# Side-chain changes at the interface of an antibody Fv with a PIN domain

The target is a PIN domain DNA-binding protein from Sutterellaceae.

Target sequence: MSPQKIDLINYLEGARFIERPLSVPSCVLDTNVVLDILLFADKNTEPIQQLLASGQLLALGHYDTLYEFADVISRSQFKLTESQIKEKLHAWIKLHWLIKEPLPTVGYCKDHDDDKFFNLAHLCSAQYLISKDKKVLKAKGKAKRFGCIVIKPENLNL

Starting Fv, with heavy chain (HC) and light chain (LC) each numbered sequentially: VH: QVQLVESGGGVVRPGRSLRLSCAASGFKFEFENMNWVRQAPGKGLEWVAYISAAWDPAYYRDSVKGRFTISRDDSKNTLYLQMNSLRTEDTAVYYCARTPEPNEERPPVGFGMDVWGLGTTVTVSS VL: DIVMTQSPLSLSVTPGEPASISCRSSQSLQRIKLPPPLDWYLQKPGHSPQLLIYLASNRFSGVPDRFSGSGSGTEYTLKISRVEAEDVGVYYCMQFLQFPRTFGQGTKLEIK

In silico complex, binder last:
Amino acid sequence: MSPQKIDLINYLEGARFIERPLSVPSCVLDTNVVLDILLFADKNTEPIQQLLASGQLLALGHYDTLYEFADVISRSQFKLTESQIKEKLHAWIKLHWLIKEPLPTVGYCKDHDDDKFFNLAHLCSAQYLISKDKKVLKAKGKAKRFGCIVIKPENLNL
Amino acid sequence: QVQLVESGGGVVRPGRSLRLSCAASGFKFEFENMNWVRQAPGKGLEWVAYISAAWDPAYYRDSVKGRFTISRDDSKNTLYLQMNSLRTEDTAVYYCARTPEPNEERPPVGFGMDVWGLGTTVTVSS
Amino acid sequence: DIVMTQSPLSLSVTPGEPASISCRSSQSLQRIKLPPPLDWYLQKPGHSPQLLIYLASNRFSGVPDRFSGSGSGTEYTLKISRVEAEDVGVYYCMQFLQFPRTFGQGTKLEIK
């Protein structure tokens, strides 16, 4: 099942939306970290899971990051049934606070597919961009210019 | 008006099961985190379980893990606590309590529990 | 688990006099980007608990300004500048740095 075949707009009906940054610390989660939280229950993400679950850290999302998550979990190597994909899409929606504004198209990474995480973090003044991806971590200097710390999930210290 | 009302308490023998309900009104329940907190007769407060509105992870005190299950039905604005294999030390008043999330009218503030129900009594005795 | 230890466990106060309640945590609740995740609750006789102070020092809505919270690290204090009859009850601190959430034993406040 591909994201083009999934009506992702229907999932937005359950979404929480934020029109402006809030005072609680916020982060953008790279797709690999979201997979660790929602699919793999990775122990290295347990500290950030508790912060997210208790509302002490907010995960920011956008339709573009939802689309990437839907694309990734639909790949055959994950071997998810249609029912399991629907379940994870609902979990993704419940994990995030969504921004309606279109994302800027500023370049940050050699892999331009990753620019959306930086553009979302910049638009929302997110304190953190949390990733395990070497290419994302290598661009941390560019995120620092707008006050965002690019960091691995196990290294977050609030 | 924001309100939480517990029900389903009663007197049961050890080893039996009981399901508590907490009816929520006056706020968007699907966006709020929820807790169960208990208080044994003449004792202090004891946190029991938590369920997040964010992807529904649940957390439990060690003494109830594997016996109790917290759950929510957002379409019914209702929080549940399924209590299996009840023990005499589970005898308490059980409160449901809200840990708020941000919304357009309420900026995020890191609370433990801002709204509490009136409690429902569970007595486990032989 | 983080153990929360309150002192005193009971106090008796003449109306109009100050009261002070301590709460000590078994590990630091201090954070870099956020205030300490520590709340104070009051349970009046025959009632459900109510939130008084959140994030160590912030008064919850409707709480009189005679209540104040302070502290850092492992030591936290609730102060009542002038105790009134309506302040009678049991006061609890609670940490939410990590699960499980844990309360102190409670401090019973009575009027002399």

All structures and shifts in binding described here are predictions, not measurements.

## CDR-H3 and the light-chain loops

In trial 1, the binder is altered by HC E104S and LC I32K, and its predicted grip on the target tightens. In CDR-H3, HC E104 grazes target E19, whereas the serine grazes target R20. In CDR-L1, the lysine keeps the main-chain hydrogen bond to target L158 but gives up the isoleucine's packing against target N157 and L158. Removing an acid near another acid may relieve repulsion, although neither change is tested alone. Both enter the reference, the best design so far, on which the next trial builds.

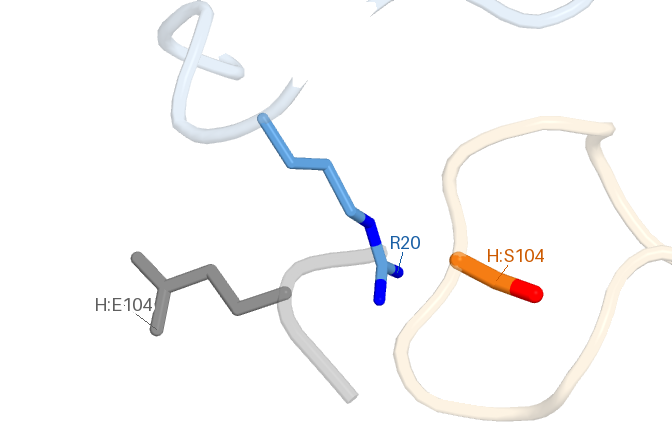
HC E104S near target R20, with the old binder laid onto the new pose, the old side chain gray, the new one orange and the target residue blue. In every panel, a dashed line is a polar contact in that particular model; only those that persist from model to model count as bonds in the text.

Trial 2 combines HC E105Q with LC L97F, and computed affinity goes up. HC residue 105 trades a faint contact with target R20 for one with target E19. In CDR-L3, the phenylalanine just reaches target Q56, where the leucine has no lasting partner, and LC K33 settles against target P25. These small adjustments do not show which change matters more. Both are carried forward.

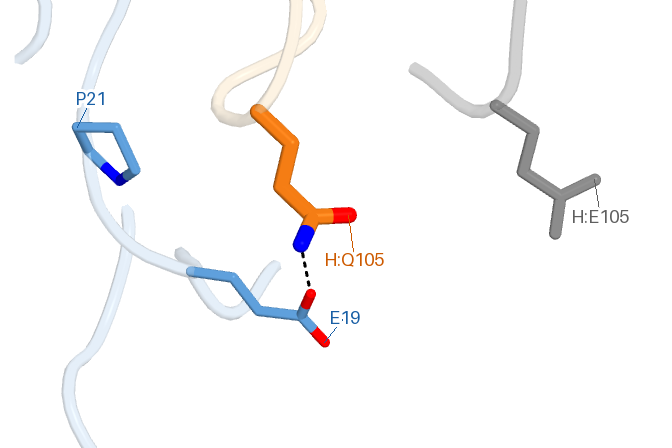
HC E105Q beside target E19 and P21, with the old binder superposed on the new pose.

## The heavy-chain contact surface

The HC Y59K variant of trial 3 loses much of its predicted affinity. In the reference, this CDR-H2 tyrosine lies against the helical target residues Q50 and A53. The variant cannot be placed reliably on the target, so its contacts are unknown. A flexible, charged chain is plausibly a poor substitute for a flat ring resting on a helix, and the tyrosine stays.

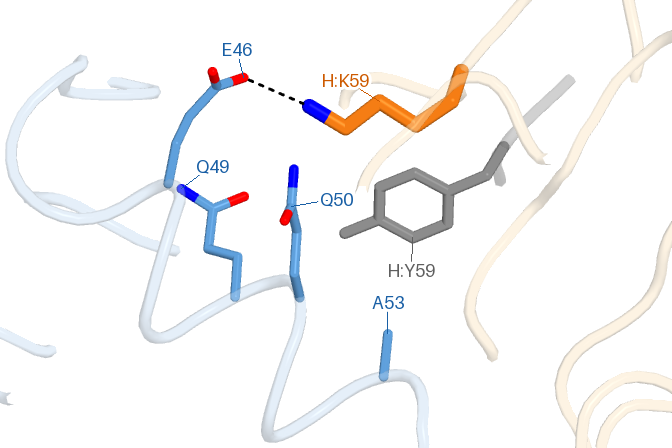
HC Y59K with target E46, Q49, Q50 and A53.

In trial 4, HC E101K and HC F111N alter CDR-H3, and the modelled grip loosens greatly. HC E101 forms a salt bridge with target R16 and rests against target W97, whereas the lysine holds no steady contact. HC F111 covers target V24, G55 and Q56, while the smaller, polar asparagine only brushes target S54 and Q56. Charge reversal beside an arginine and loss of nonpolar surface could each contribute. Neither change is kept.

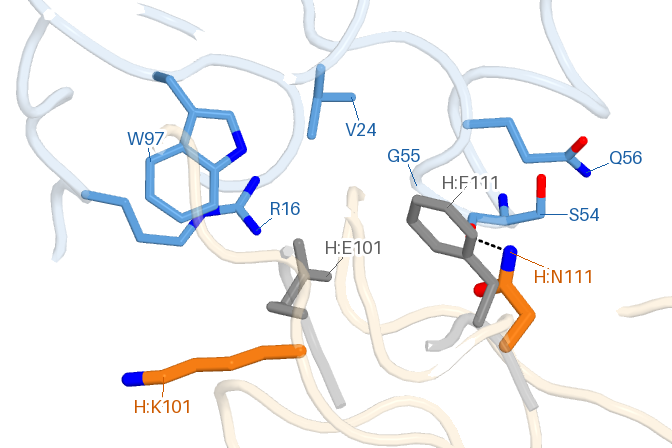
HC E101K and HC F111N with target R16, V24, S54, G55, Q56 and W97.

With HC S52Y in trial 5, predicted affinity falls sharply. This CDR-H2 serine sits against target A53 and hydrogen-bonds to its backbone; the tyrosine keeps the contact but not the bond. Nearby, HC W55 parts from target A53 and A91, and HC D56 loses its salt bridge to target K94. HC N33 now bonds to the target A53 backbone and HC A54 meets target K94 and L95, evidently without compensating. The ring seems too bulky to leave the loop seated as before, and the reference is unchanged.

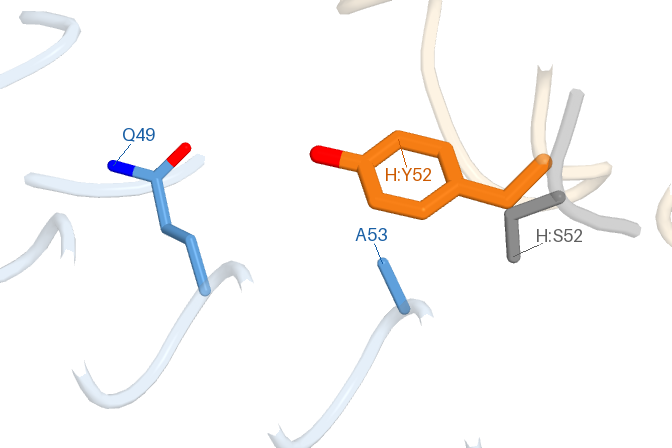
HC S52Y beside target Q49 and A53.

## CDR-L3, CDR-H2 and CDR-L1

The LC F97D variant of trial 6 is predicted to lose affinity. The phenylalanine only skims target Q56, and the aspartate has no persistent partner. Other contacts lapse too: LC K33 with target P25, LC L34 with target Q56, and LC F99 with target S54. Position 97 may therefore matter mainly by supporting the surrounding light-chain loops. The phenylalanine is retained.

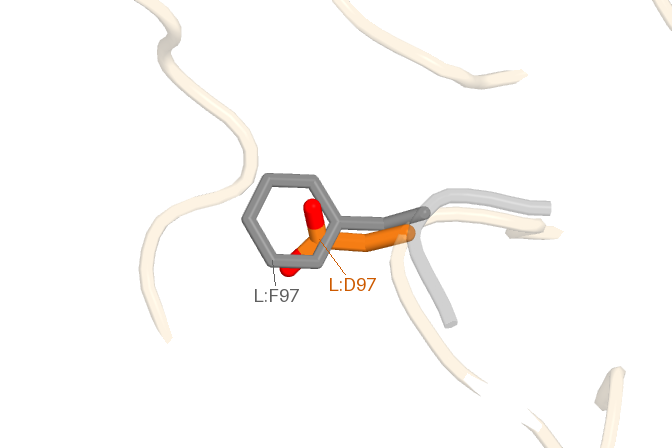
LC F97D, with no target residue close enough to be drawn.

Trial 7 alters the binder by HC W55F and LC K33N, which loosens its predicted hold. The tryptophan spans a largely hydrophobic, helical patch formed by target I37, L38, Q49, L52, A53, A91 and L95. The smaller phenylalanine no longer reaches target Q49, A53 or A91, and HC S52 loses its hydrogen bond to target A53. LC N33 stays against target P25 but exchanges contact with target L158 for a hydrogen bond to target Y128. Incomplete coverage of the patch is a reasonable explanation, though the light-chain change may share the cost. Both are dropped.

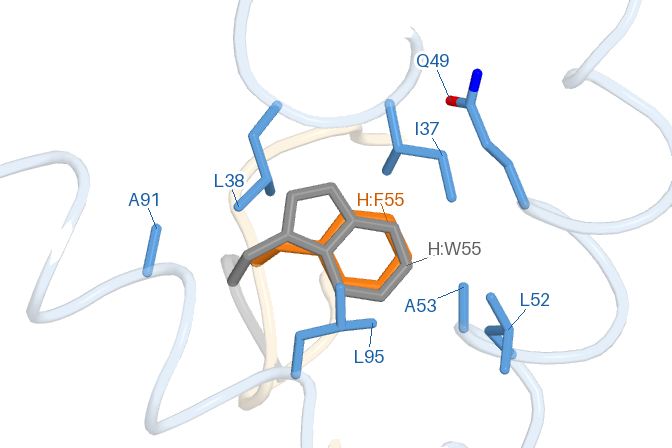
HC W55F among target I37, L38, Q49, L52, A53, A91 and L95.

Trial 8 introduces LC K32Y, and computed affinity drops steeply. The lysine engages the target through a main-chain hydrogen bond with its last residue, L158. The tyrosine instead lies against target Y128 and I149, with a backbone hydrogen bond to the former. Meanwhile LC K33 leaves target P25 and L158, and HC P102 leaves target G55. The ring appears to gain its own contacts by drawing CDR-L1 out of a better arrangement, and the lysine remains.

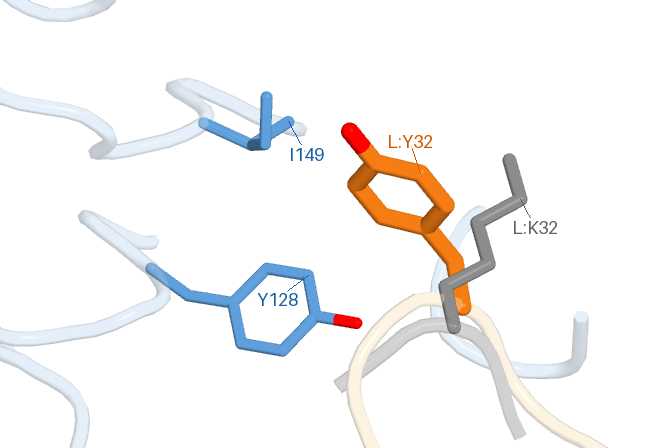
LC K32Y with target Y128 and I149, the old binder overlaid on the new pose.

## The middle of CDR-H3

The HC S104R variant of trial 9 keeps roughly the same predicted affinity. In the current reference the serine has no stable contact, whereas the arginine reaches target W97. HC P57 also gains contact with target A53, and HC P102 a backbone hydrogen bond with target S23. The contacts do not explain why these additions bring no net benefit. The serine is kept.

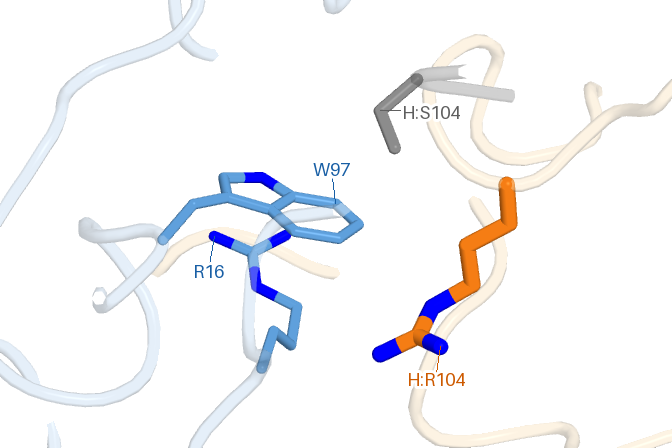
HC S104R near target R16 and W97, with the old binder laid onto the new pose.

In trial 10, the binder receives HC S104G and HC Q105E, and its modelled grip stays about as it was. The glycine lightly touches target P21, L22 and S23, while the restored glutamate grazes target R20 instead of E19. This stretch seems tolerant, perhaps because its contacts are so marginal. The reference does not change.

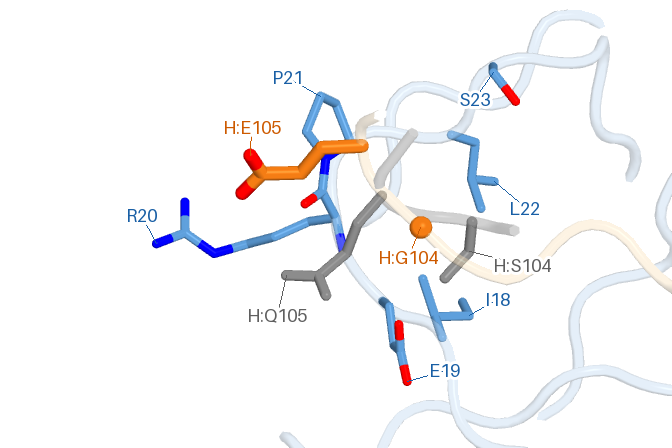
HC S104G and HC Q105E alongside target residues I18 to S23.

## CDR-L1 and the target's loops

With LC K33F in trial 11, predicted affinity goes down. The lysine lies against target P25 and L158; the phenylalanine keeps the proline but otherwise turns to target Q127 and Y128. As with the asparagine in trial 7, a shift from target L158 toward Y128 accompanies a poorer result, suggesting that the long, flexible lysine suits this site better. It stays in the reference.

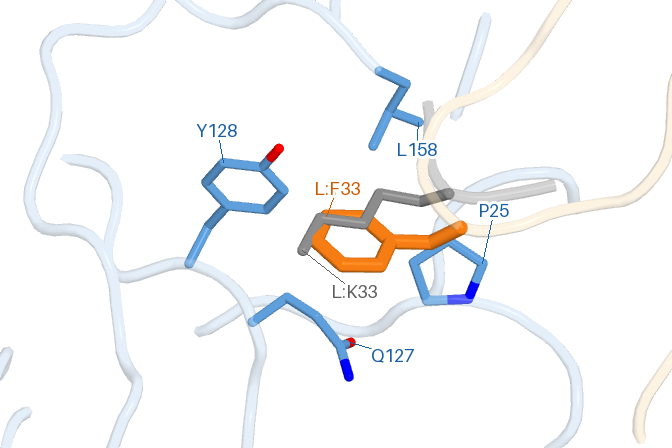
LC K33F with target P25, Q127, Y128 and L158.

The variant of trial 12, carrying LC R31Y and LC K33V, suffers a large loss of predicted affinity. In the reference, LC R31 hydrogen-bonds to target Q56, LC K33 meets target P25, and both touch target L158. No dependable structure of the variant complex emerges. Losing two long, basic side chains may undo the anchoring of CDR-L1, but their shares cannot be separated. Neither change is adopted.

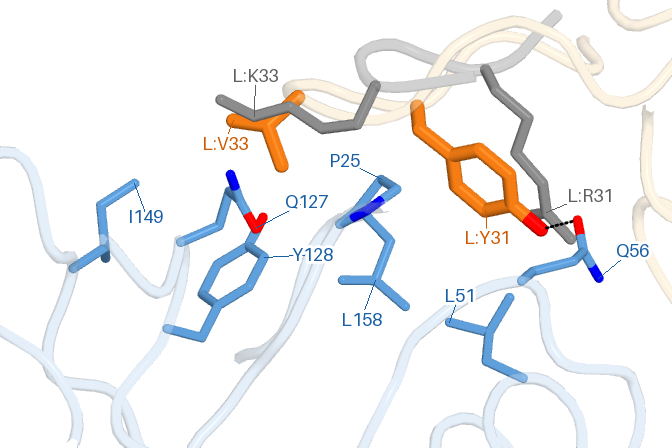
LC R31Y and LC K33V with target residues including P25, Q56, Y128 and L158.

## The flanks of CDR-H3 and neighbouring loops

Trial 13 alters the binder by HC G112A, and its predicted grip tightens. Neither glycine nor alanine makes lasting contact with the target, and LC F96 loses some packing against target Q56, so the contacts do not account for the gain. Alanine restricts the backbone more than glycine does and might steady CDR-H3 beside HC F111. The change joins the reference.

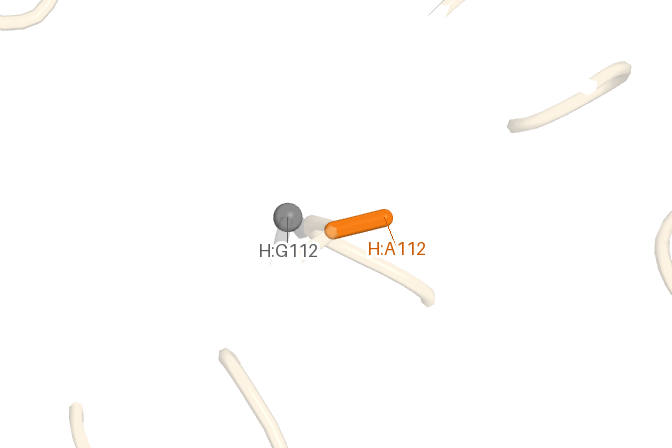
HC G112A, with no target residue near enough to be shown.

Trial 14 pairs HC N103L with LC R31V, and computed affinity falls far below that of the reference. The asparagine hydrogen-bonds to both the backbone and side chain of target S23 while resting on target W97. Leucine keeps the latter contact and adds target L22 and L58, but its side chain cannot form those bonds. The valine loses the arginine's bond to target Q56 and only brushes target L158. HC F111 also parts from target V24, and LC L34 from target Q56. Added nonpolar contact apparently fails to replace the polar bonds, though either change could dominate. Both are discarded.

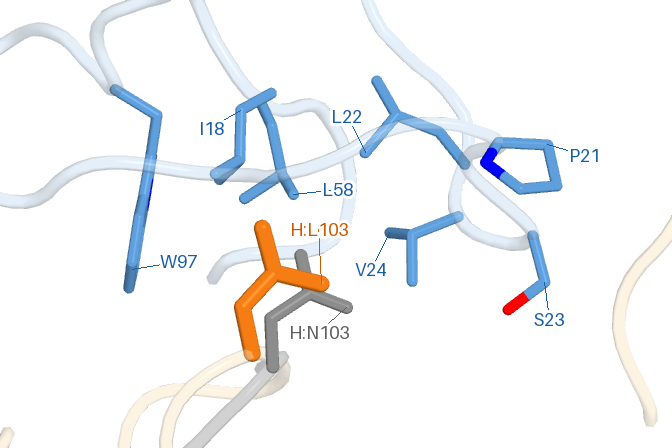
HC N103L among target residues including L22, S23, L58 and W97.

In trial 15, the variant with HC S52L and HC F111L loses a great deal of predicted affinity. Its placement on the target is too uncertain to interpret. Leucine at HC 52 cannot supply the serine's hydrogen bond to target A53, echoing the tyrosine of trial 5, and at HC 111 it lacks the flat ring that covers target V24, G55 and Q56. Either or both may be responsible, and the reference stands.

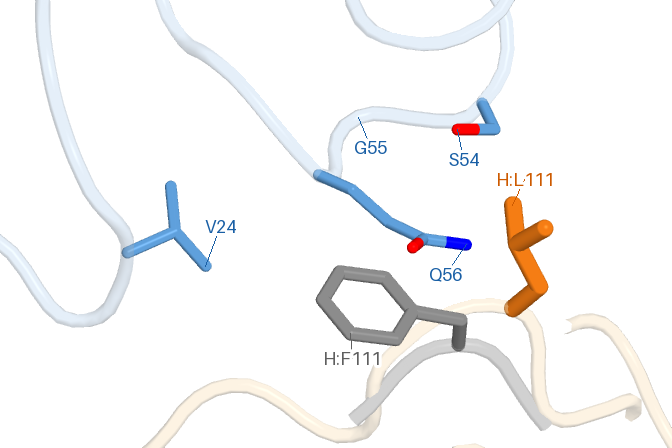
HC F111L with target V24, S54, G55 and Q56, the variant laid onto the earlier design's pose.

## The interface as a whole

The best design of the series is that of trial 13, which carries HC E104S, E105Q and G112A with LC I32K and L97F. It is predicted to bind far better than the starting design, and its interface is modelled with confidence.

Final sequence: VH: QVQLVESGGGVVRPGRSLRLSCAASGFKFEFENMNWVRQAPGKGLEWVAYISAAWDPAYYRDSVKGRFTISRDDSKNTLYLQMNSLRTEDTAVYYCARTPEPNSQRPPVGFAMDVWGLGTTVTVSS VL: DIVMTQSPLSLSVTPGEPASISCRSSQSLQRKKLPPPLDWYLQKPGHSPQLLIYLASNRFSGVPDRFSGSGSGTEYTLKISRVEAEDVGVYYCMQFFQFPRTFGQGTKLEIK

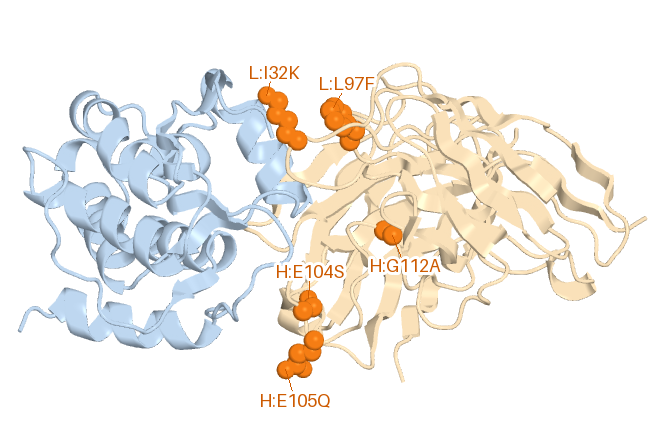
The whole final complex, with the target pale blue, the binder pale orange and the side chains that differ from the start as orange spheres.

Against the target's helices, the predictions favor aromatic residues at HC 55 and 59, specifically tryptophan and tyrosine, with a small hydrogen-bonding serine at HC 52. The acids HC D56 and D74 pair with target K94, although neither is varied. In CDR-H3, the favored set is an acid at HC 101 facing target R16, an amide at HC 103 for target S23, and an aromatic ring at HC 111. In CDR-L1 it is arginine at LC 31 for target Q56, followed by two lysines. The evidence for HC 55, 101, 103 and 111 and for LC 31 comes only from paired changes.

The predicted gains arise around these contacts, in designs with alanine at HC 112, phenylalanine at LC 97 and lysine at LC 32, while HC 104 and 105 accept several side chains. The predictions disfavor bulk at HC 52, lysine at HC 59, aspartate at LC 97 and aromatic rings at LC 31 to 33, even where the new side chain finds contacts of its own.